Designing a nanobody against a DUF448 domain-containing protein

How does a binder grip a surface where greasy and charged side chains lie side by side? It must cover leucine, valine and methionine while accommodating the arginine, lysine and glutamate among them, whose charges are costly to bury without partners. Such a site spans strands, a loop and helices on the target here, a DUF448 domain-containing protein from the Terrabacteria group.

Target sequence, possibly one domain of the protein: MKKIPMRRCLVSGEMLPKKELLRIVKTPDGHLKVDATGKLNGHGGYLKKDFQILEMAIKRKTLEKVFGMPVEATLYEEIKRLI

Starting nanobody: QVQLQESGGGLVQAGGSLRLSCAASGGTDDLLRMAWFRQAPGKAREFAAGIYLVSGNTDYEDSVKGRFTISRDNAKNTMYLQMNSLKPEDTAVYYCAADDLLLPSDDPYEIRYNYWGKGTQVTVSS

The predicted pose of the binder on its target:
Amino acid sequence: MKKIPMRRCLVSGEMLPKKELLRIVKTPDGHLKVDATGKLNGHGGYLKKDFQILEMAIKRKTLEKVFGMPVEATLYEEIKRLI
Amino acid sequence: QVQLQESGGGLVQAGGSLRLSCAASGGTDDLLRMAWFRQAPGKAREFAAGIYLVSGNTDYEDSVKGRFTISRDNAKNTMYLQMNSLKPEDTAVYYCAADDLLLPSDDPYEIRYNYWGKGTQVTVSS
């Protein structure tokens, strides 16, 4: 088991400490949620907690491409509050 | 579809220098990482140098550290490998590779290189 959990940022592609990242999850019922606790079940991706990374994700439609669904503005606003 | 084209290979004396170029075209907006790999005759292809396209952070195989420098010209979607103090052991076909937007994965160390160039020969004579 690794001593420092690392995950890849969906925008930069870099491995970063998990605590520097926000987990975004598509729940089994088909909704995208920010998983601040790490307890939500489902397949997830990670974004660095950084306003410029979020702006790039919005511009490139990174979350739409990764999860195969539209992303509502309310999800982006929630991410902004947690950066 | 991303296409990668290498150039700059050739024959050089030991101690000499070469600069390789890799031009990327097609749907390049989703590229996350570019890298150089090399394959000597009869050996497995191995990583030499890589660059993360958003941060600009670079990493190198130990055997080339201090001699090779990877860089990128963002305006031209071109990656470079400056190779200095070349040794006969650097003789190989050098391949440009790129990794794009990753699907969600449980393996945090997986790097998938979905795109590859045709390679350019580098030959270093004694």

All structures and binding effects described here are computed predictions, not measurements. Residues are numbered sequentially along each chain, without an antibody numbering scheme, and CDR1 to CDR3 are the nanobody's binding loops. Each variant is made from and compared with the working design, the best so far, which changes only where stated.

Variant 1. Problem: The binder's CDR3 receives the mutation isoleucine 111 to leucine. Ile111 only grazes target Arg8. Is this variant expected to bind worse? Solution: Yes, worse. It yields no reliable bound model. So faint a contact does not explain the loss, though isoleucine's branching next to the backbone may help shape the loop.

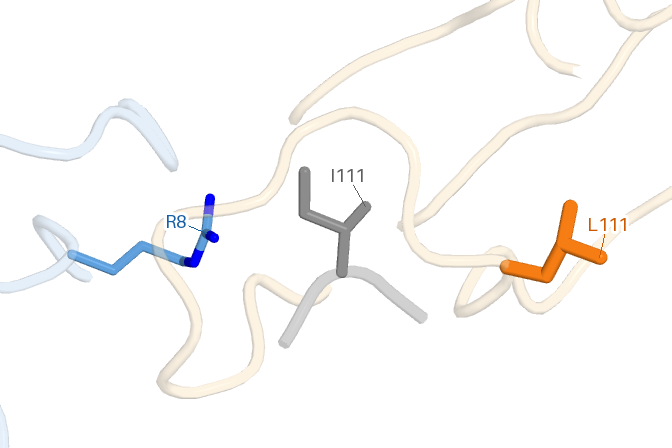
Isoleucine 111 to leucine, overlaid on the earlier pose near target Arg8, with the old side chain gray, the new one orange and target residues blue. In every panel, a dashed line is a polar contact in that particular model; a bond that most other predictions lack is treated as absent in the text.

Variant 2. Problem: In CDR2, binder Ser55 hydrogen-bonds to target Glu14. Predict the consequence of serine 55 to glutamine for target engagement. Solution: Probably no change, and Ser55 stays. The longer glutamine hydrogen-bonds to target Lys48, Asp50 and Gln52 and rests against Ile53. Binder Asp29 adds a backbone hydrogen bond to target Arg60, and binder Leu32 meets target Val11. The new contacts may merely offset the lost bond and the cost of immobilizing a flexible side chain.

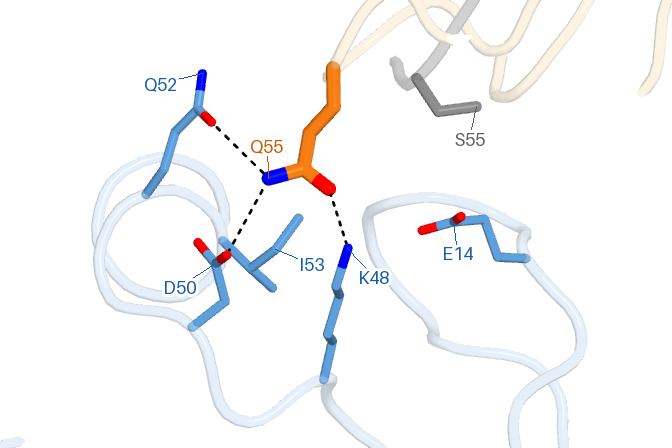
Serine 55 to glutamine, with target Glu14, Lys48, Asp50, Gln52 and Ile53.

Variant 3. Problem: Three binder mutations come together: aspartate 29 to tyrosine, tyrosine 52 to isoleucine and valine 54 to threonine. Asp29 brushes target Arg60, Tyr52 lies against Gly13 and Glu14, and Val54 contacts Val11, Ser12 and Met56. What happens to predicted binding? Solution: It likely drops sharply, and no dependable pose emerges. The variant removes a charge near an arginine, takes a ring off the target's surface and puts a hydroxyl beside nonpolar groups. Any of these could contribute.

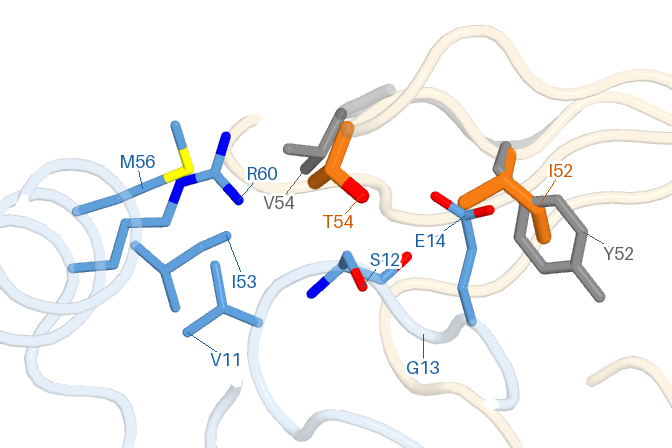
Valine 54 to threonine and tyrosine 52 to isoleucine, overlaid on the earlier pose near target Val11 through Glu14 and Met56.

Variant 4. Problem: In CDR1, binder Leu32 sits against target Gly13. Is the leucine 32 to serine variant expected to bind worse? Solution: No, better, and it becomes the working design. Ser32 only skims target Val11, Ser12 and Gly13. Binder Leu101 now reaches Gly13, and binder Asp29 and Asp106 gain backbone hydrogen bonds to target Arg60 and Arg7, respectively, although binder Tyr109 leaves target Met15. A smaller residue may let the neighboring loops settle more comfortably.

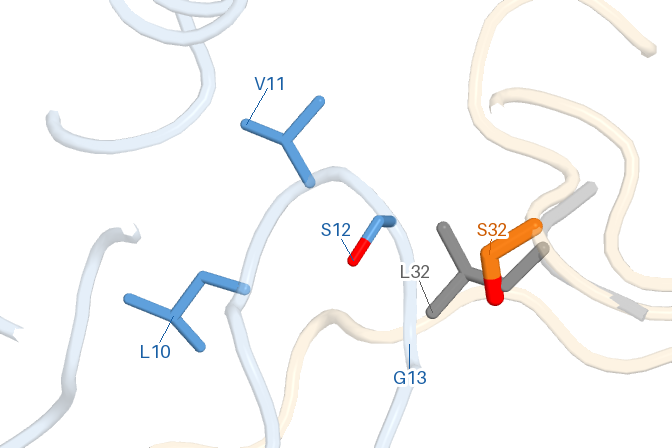
Leucine 32 to serine, with target Leu10, Val11, Ser12 and Gly13.

Variant 5. Problem: The binder takes tyrosine 52 to tryptophan, aspartate 99 to glutamate and proline 104 to methionine. Tyr52 covers target Gly13 and Glu14, Asp99 has no steady partner, and Pro104 touches target Val66 and Phe67. Predict the consequence for target engagement. Solution: Probably stronger engagement, and all three are carried forward. The pose shifts. Trp52 covers the same two residues, Glu99 forms a salt bridge with target Arg8, and Met104 lies along that arginine. Binder Leu102, Tyr109 and Glu110 gain contacts with target Lys65, Met15 and Arg8, respectively, while binder Leu101, Ser105 and Asp106 lose theirs with Gly13, Gly44 and Arg7. Surrounding Arg8 plausibly helps, but this comparison cannot apportion credit.

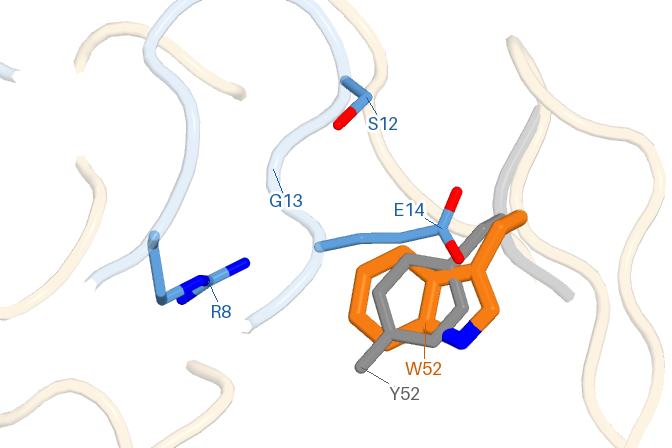
Tyrosine 52 to tryptophan, with target Arg8, Ser12, Gly13 and Glu14.

Variant 6. Problem: Binder Met104 lies along target Arg8. What happens to predicted binding with the single reversal methionine 104 to proline? Solution: It likely goes down. Proline finds no lasting partner, though binder Leu101 regains target Gly13. Methionine therefore contributes in this setting, probably because its flexible chain can cover the hydrocarbon part of arginine, whereas proline is short and constrains the backbone.

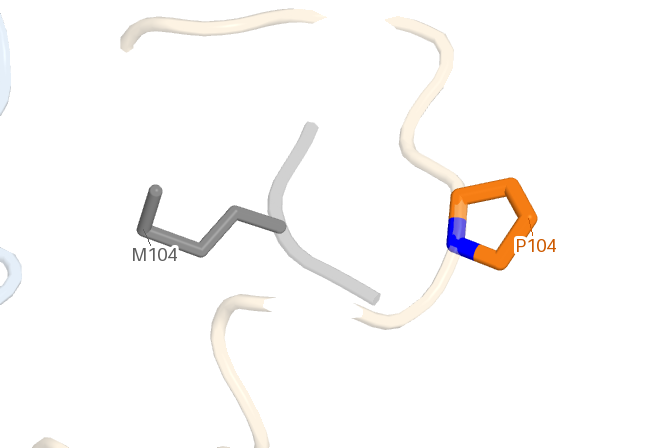
Methionine 104 to proline, with the old binder overlaid on the new pose and no target residue close enough to draw.

Variant 7. Problem: Binder Val54 nestles against target Ser12 and Met56. Is the valine 54 to alanine variant expected to bind worse? Solution: Yes, worse. Alanine touches the same two residues, but with two fewer carbons it presumably fills the space less completely.

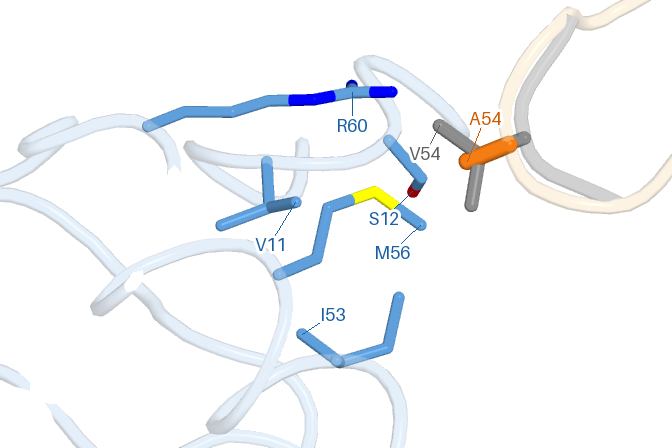
Valine 54 to alanine, with target Val11, Ser12, Ile53, Met56 and Arg60.

Variant 8. Problem: In CDR3, binder Pro108 rests on target Met15. Predict the consequence of proline 108 to lysine for target engagement. Solution: Probably weaker engagement. Lysine makes only glancing contact with Met15 and Arg8. A compact, rigid nonpolar ring gives way to a mobile chain whose positive charge may be unwelcome beside the target's arginines.

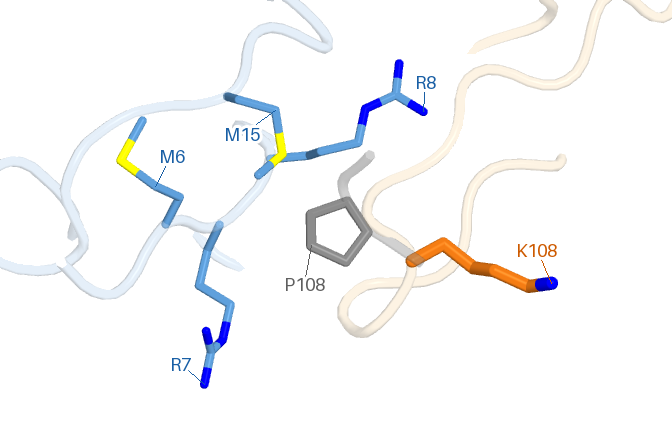
Proline 108 to lysine, with target Met6, Arg7, Arg8 and Met15.

Variant 9. Problem: Binder Leu101, in CDR3, meets target Leu10. What happens to predicted binding in the leucine 101 to phenylalanine variant? Solution: It likely goes down. The ring contacts target Thr62 and Val66 instead, and binder Asp29 loses its backbone hydrogen bond to target Arg60. Phenylalanine may be too bulky for the spot beside Leu10, disturbing the fit nearby.

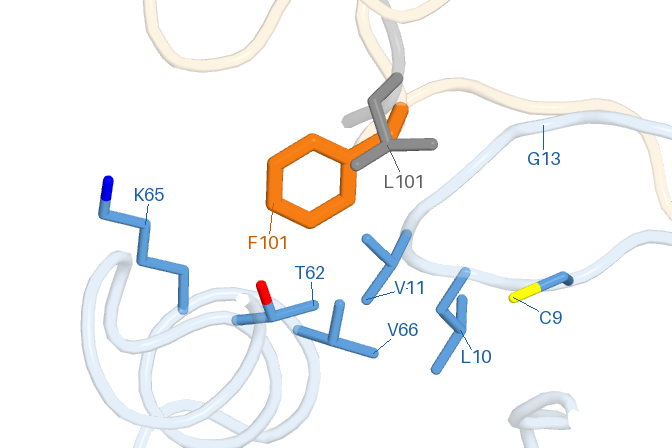
Leucine 101 to phenylalanine, with target Leu10, Thr62, Lys65 and Val66.

Variant 10. Problem: Binder Glu99 forms a salt bridge with target Arg8. Is the glutamate 99 to aspartate variant expected to bind worse? Solution: Yes, far worse. The salt bridge survives in the model, so the contacts alone do not explain the drop. Aspartate is one methylene shorter and may reach the arginine only with strain or poorer geometry.

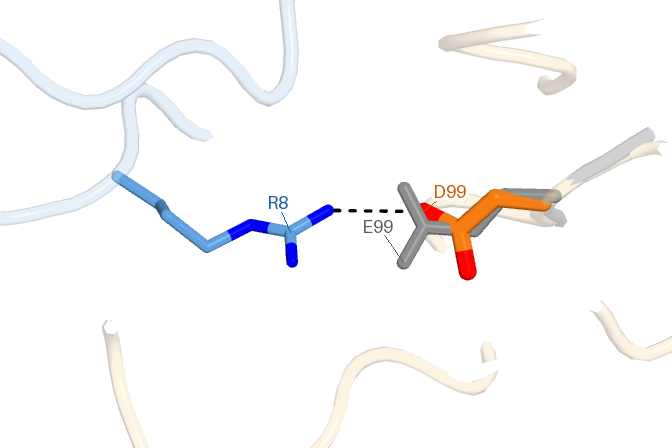
Glutamate 99 to aspartate, with target Arg8.

Variant 11. Problem: Binder Leu102 leans on target Lys65. Predict the consequence of leucine 102 to glycine for target engagement. Solution: Probably weaker engagement. Glycine keeps no steady contact. Lysine's hydrocarbon stem offers a surface for leucine to cover, and glycine likely forfeits that packing while loosening CDR3.

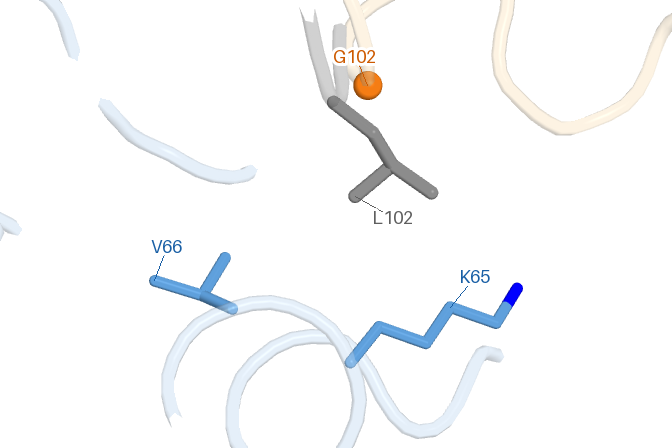
Leucine 102 to glycine, with target Lys65 and Val66.

Variant 12. Problem: Binder Val54 contacts target Ser12 and Met56. What happens to predicted binding in the valine 54 to isoleucine variant? Solution: It likely goes down. Isoleucine keeps both partners, so its extra carbon may simply crowd them. Since alanine also falls short, the space appears to suit valine's size.

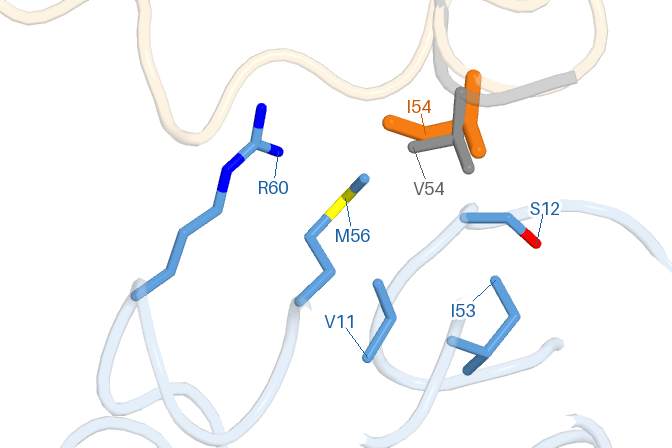
Valine 54 to isoleucine, with target Val11, Ser12, Ile53, Met56 and Arg60.

Variant 13. Problem: The binder takes serine 32 to glutamate, leucine 101 to isoleucine and serine 105 to aspartate. Ser32 grazes target Arg8, Ser12 and Gly13, Leu101 meets Leu10, and Ser105 has no steady partner. Is this variant expected to bind worse? Solution: Yes, far worse, with no trustworthy bound pose. Renewed bulk at position 32, altered branching at 101 or two more acids on already acidic loops could each be responsible.

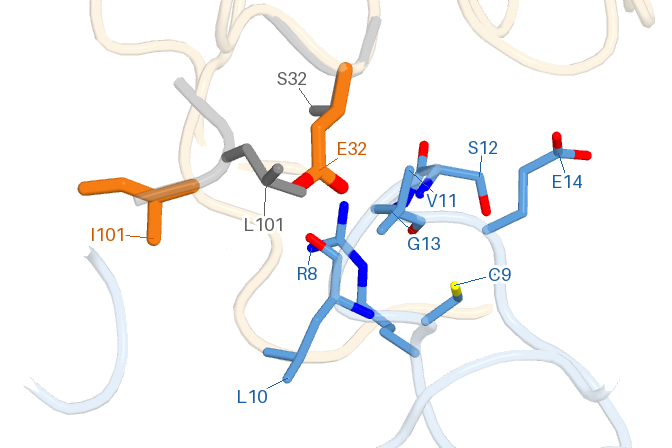
Serine 32 to glutamate and leucine 101 to isoleucine, overlaid on the earlier pose near target Arg8 through Glu14.

Variant 14. Problem: Binder Ser105 makes no lasting contact with the target. Predict the consequence of serine 105 to glutamate for target engagement. Solution: Probably weaker engagement. Glutamate finds no partner either, while binder Leu101 picks up target Gly13. These contacts leave the loss unexplained, though repulsion from the binder's own Asp106 and Asp107 could alter the loop.

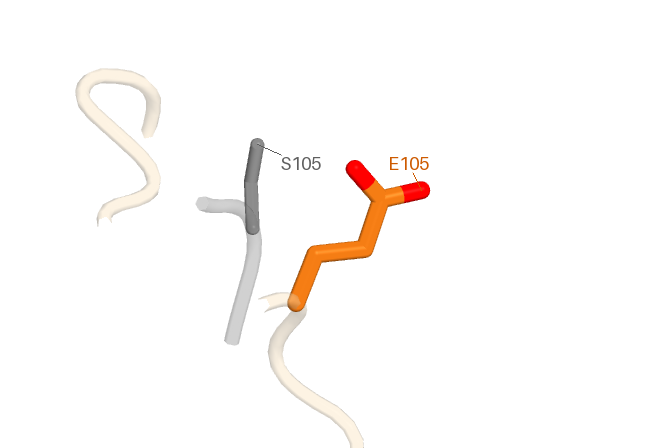
Serine 105 to glutamate, with no target residue close enough to draw.

Variant 15. Problem: Binder Leu101 sits against target Leu10. What happens to predicted binding in the leucine 101 to valine variant? Solution: It likely goes up, and this becomes the working design. Valine keeps the Leu10 contact with a shorter, less flexible side chain. Together with the phenylalanine result, this suggests a tight space that favors a compact nonpolar group.

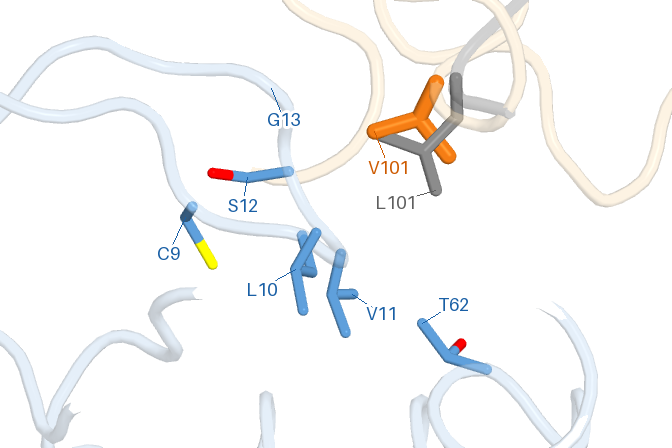
Leucine 101 to valine, with target Cys9 through Gly13 and Thr62.

Variant 16. Problem: Binder Val54 now touches target Val11, Ser12 and Met56. Is the valine 54 to glutamine variant expected to bind worse? Solution: Yes, worse. Glutamine keeps Ser12 and Met56 but trades Val11 for Ile53. It probably fits less snugly and brings an amide into largely nonpolar surroundings without a compensating hydrogen bond.

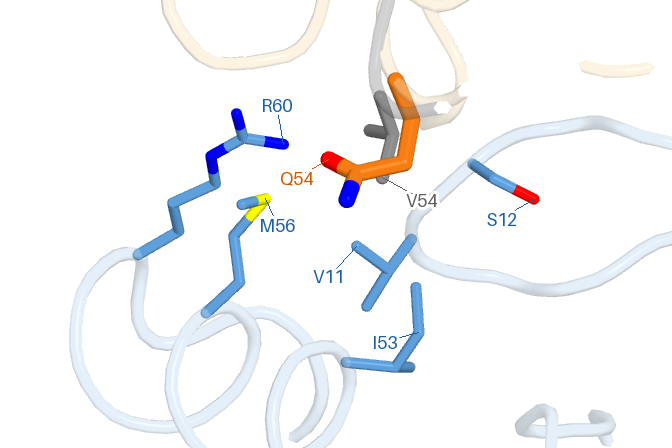
Valine 54 to glutamine, with target Val11, Ser12, Ile53, Met56 and Arg60.

Variant 17. Problem: In CDR2, binder Asn57 hydrogen-bonds to target Glu14. Predict the consequence of asparagine 57 to glutamate for target engagement. Solution: Probably no change, and Asn57 stays. Glutamate has no steady target contact and may turn toward solvent, away from the like charge. The lost bond seems to contribute little.

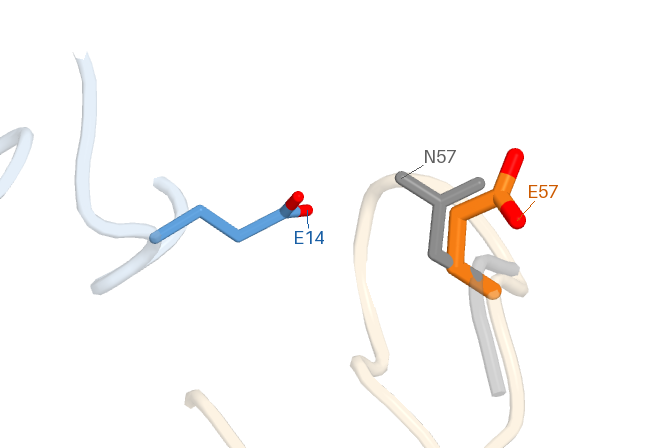
Asparagine 57 to glutamate, with target Glu14.

The best design overall is variant 15, carrying Ser32, Trp52, Glu99, Val101 and Met104. It is predicted to bind far better than the starting nanobody, with moderate confidence in the modelled interface.

Final sequence: QVQLQESGGGLVQAGGSLRLSCAASGGTDDLSRMAWFRQAPGKAREFAAGIWLVSGNTDYEDSVKGRFTISRDNAKNTMYLQMNSLKPEDTAVYYCAAEDVLLMSDDPYEIRYNYWGKGTQVTVSS

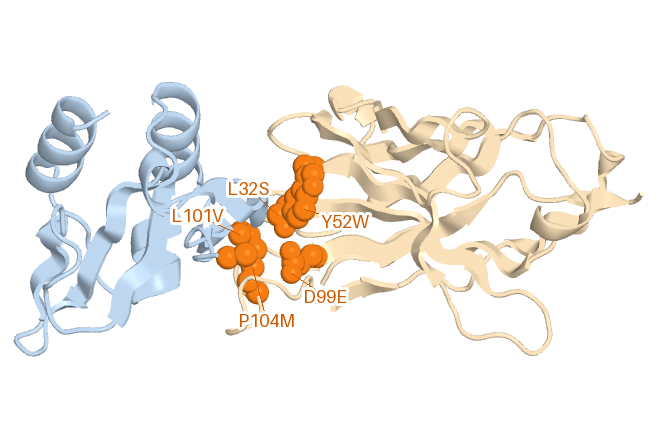
The final complex, with the target pale blue, the binder pale orange and side chains that differ from the start as orange spheres.

What does this target want from a binder? The predictions favor surrounding target Arg8, with glutamate at binder position 99 for its charge and methionine at 104 to cover it and neighboring Leu10. They favor compact nonpolar residues at closely fitted spots: Val54 against target Val11, Ser12 and Met56, Val101 against Leu10, and Pro108 against Met15. Binder Leu102 covers target Lys65, and position 32 does better with small serine than with leucine.

Binder Trp52 lies over target Gly13 and Glu14, though its own contribution is never isolated. The same is true of binder Asp30's salt bridge to target Lys65, Tyr109's contact with Met15, and the backbone hydrogen bonds of Asp29 to Arg60 and Glu110 to Arg8. The binder's hydrogen bonds to Glu14 from positions 55 and 57 each appear replaceable.

The predictions disfavor shortening the acid at binder position 99, resizing Val54 or making it polar, and placing a large ring at 101. They also disfavor glycine at 102, proline at 104, glutamate at 105, lysine at 108 and leucine at 111. Throughout, side-chain length and shape seem to matter as much as chemical class.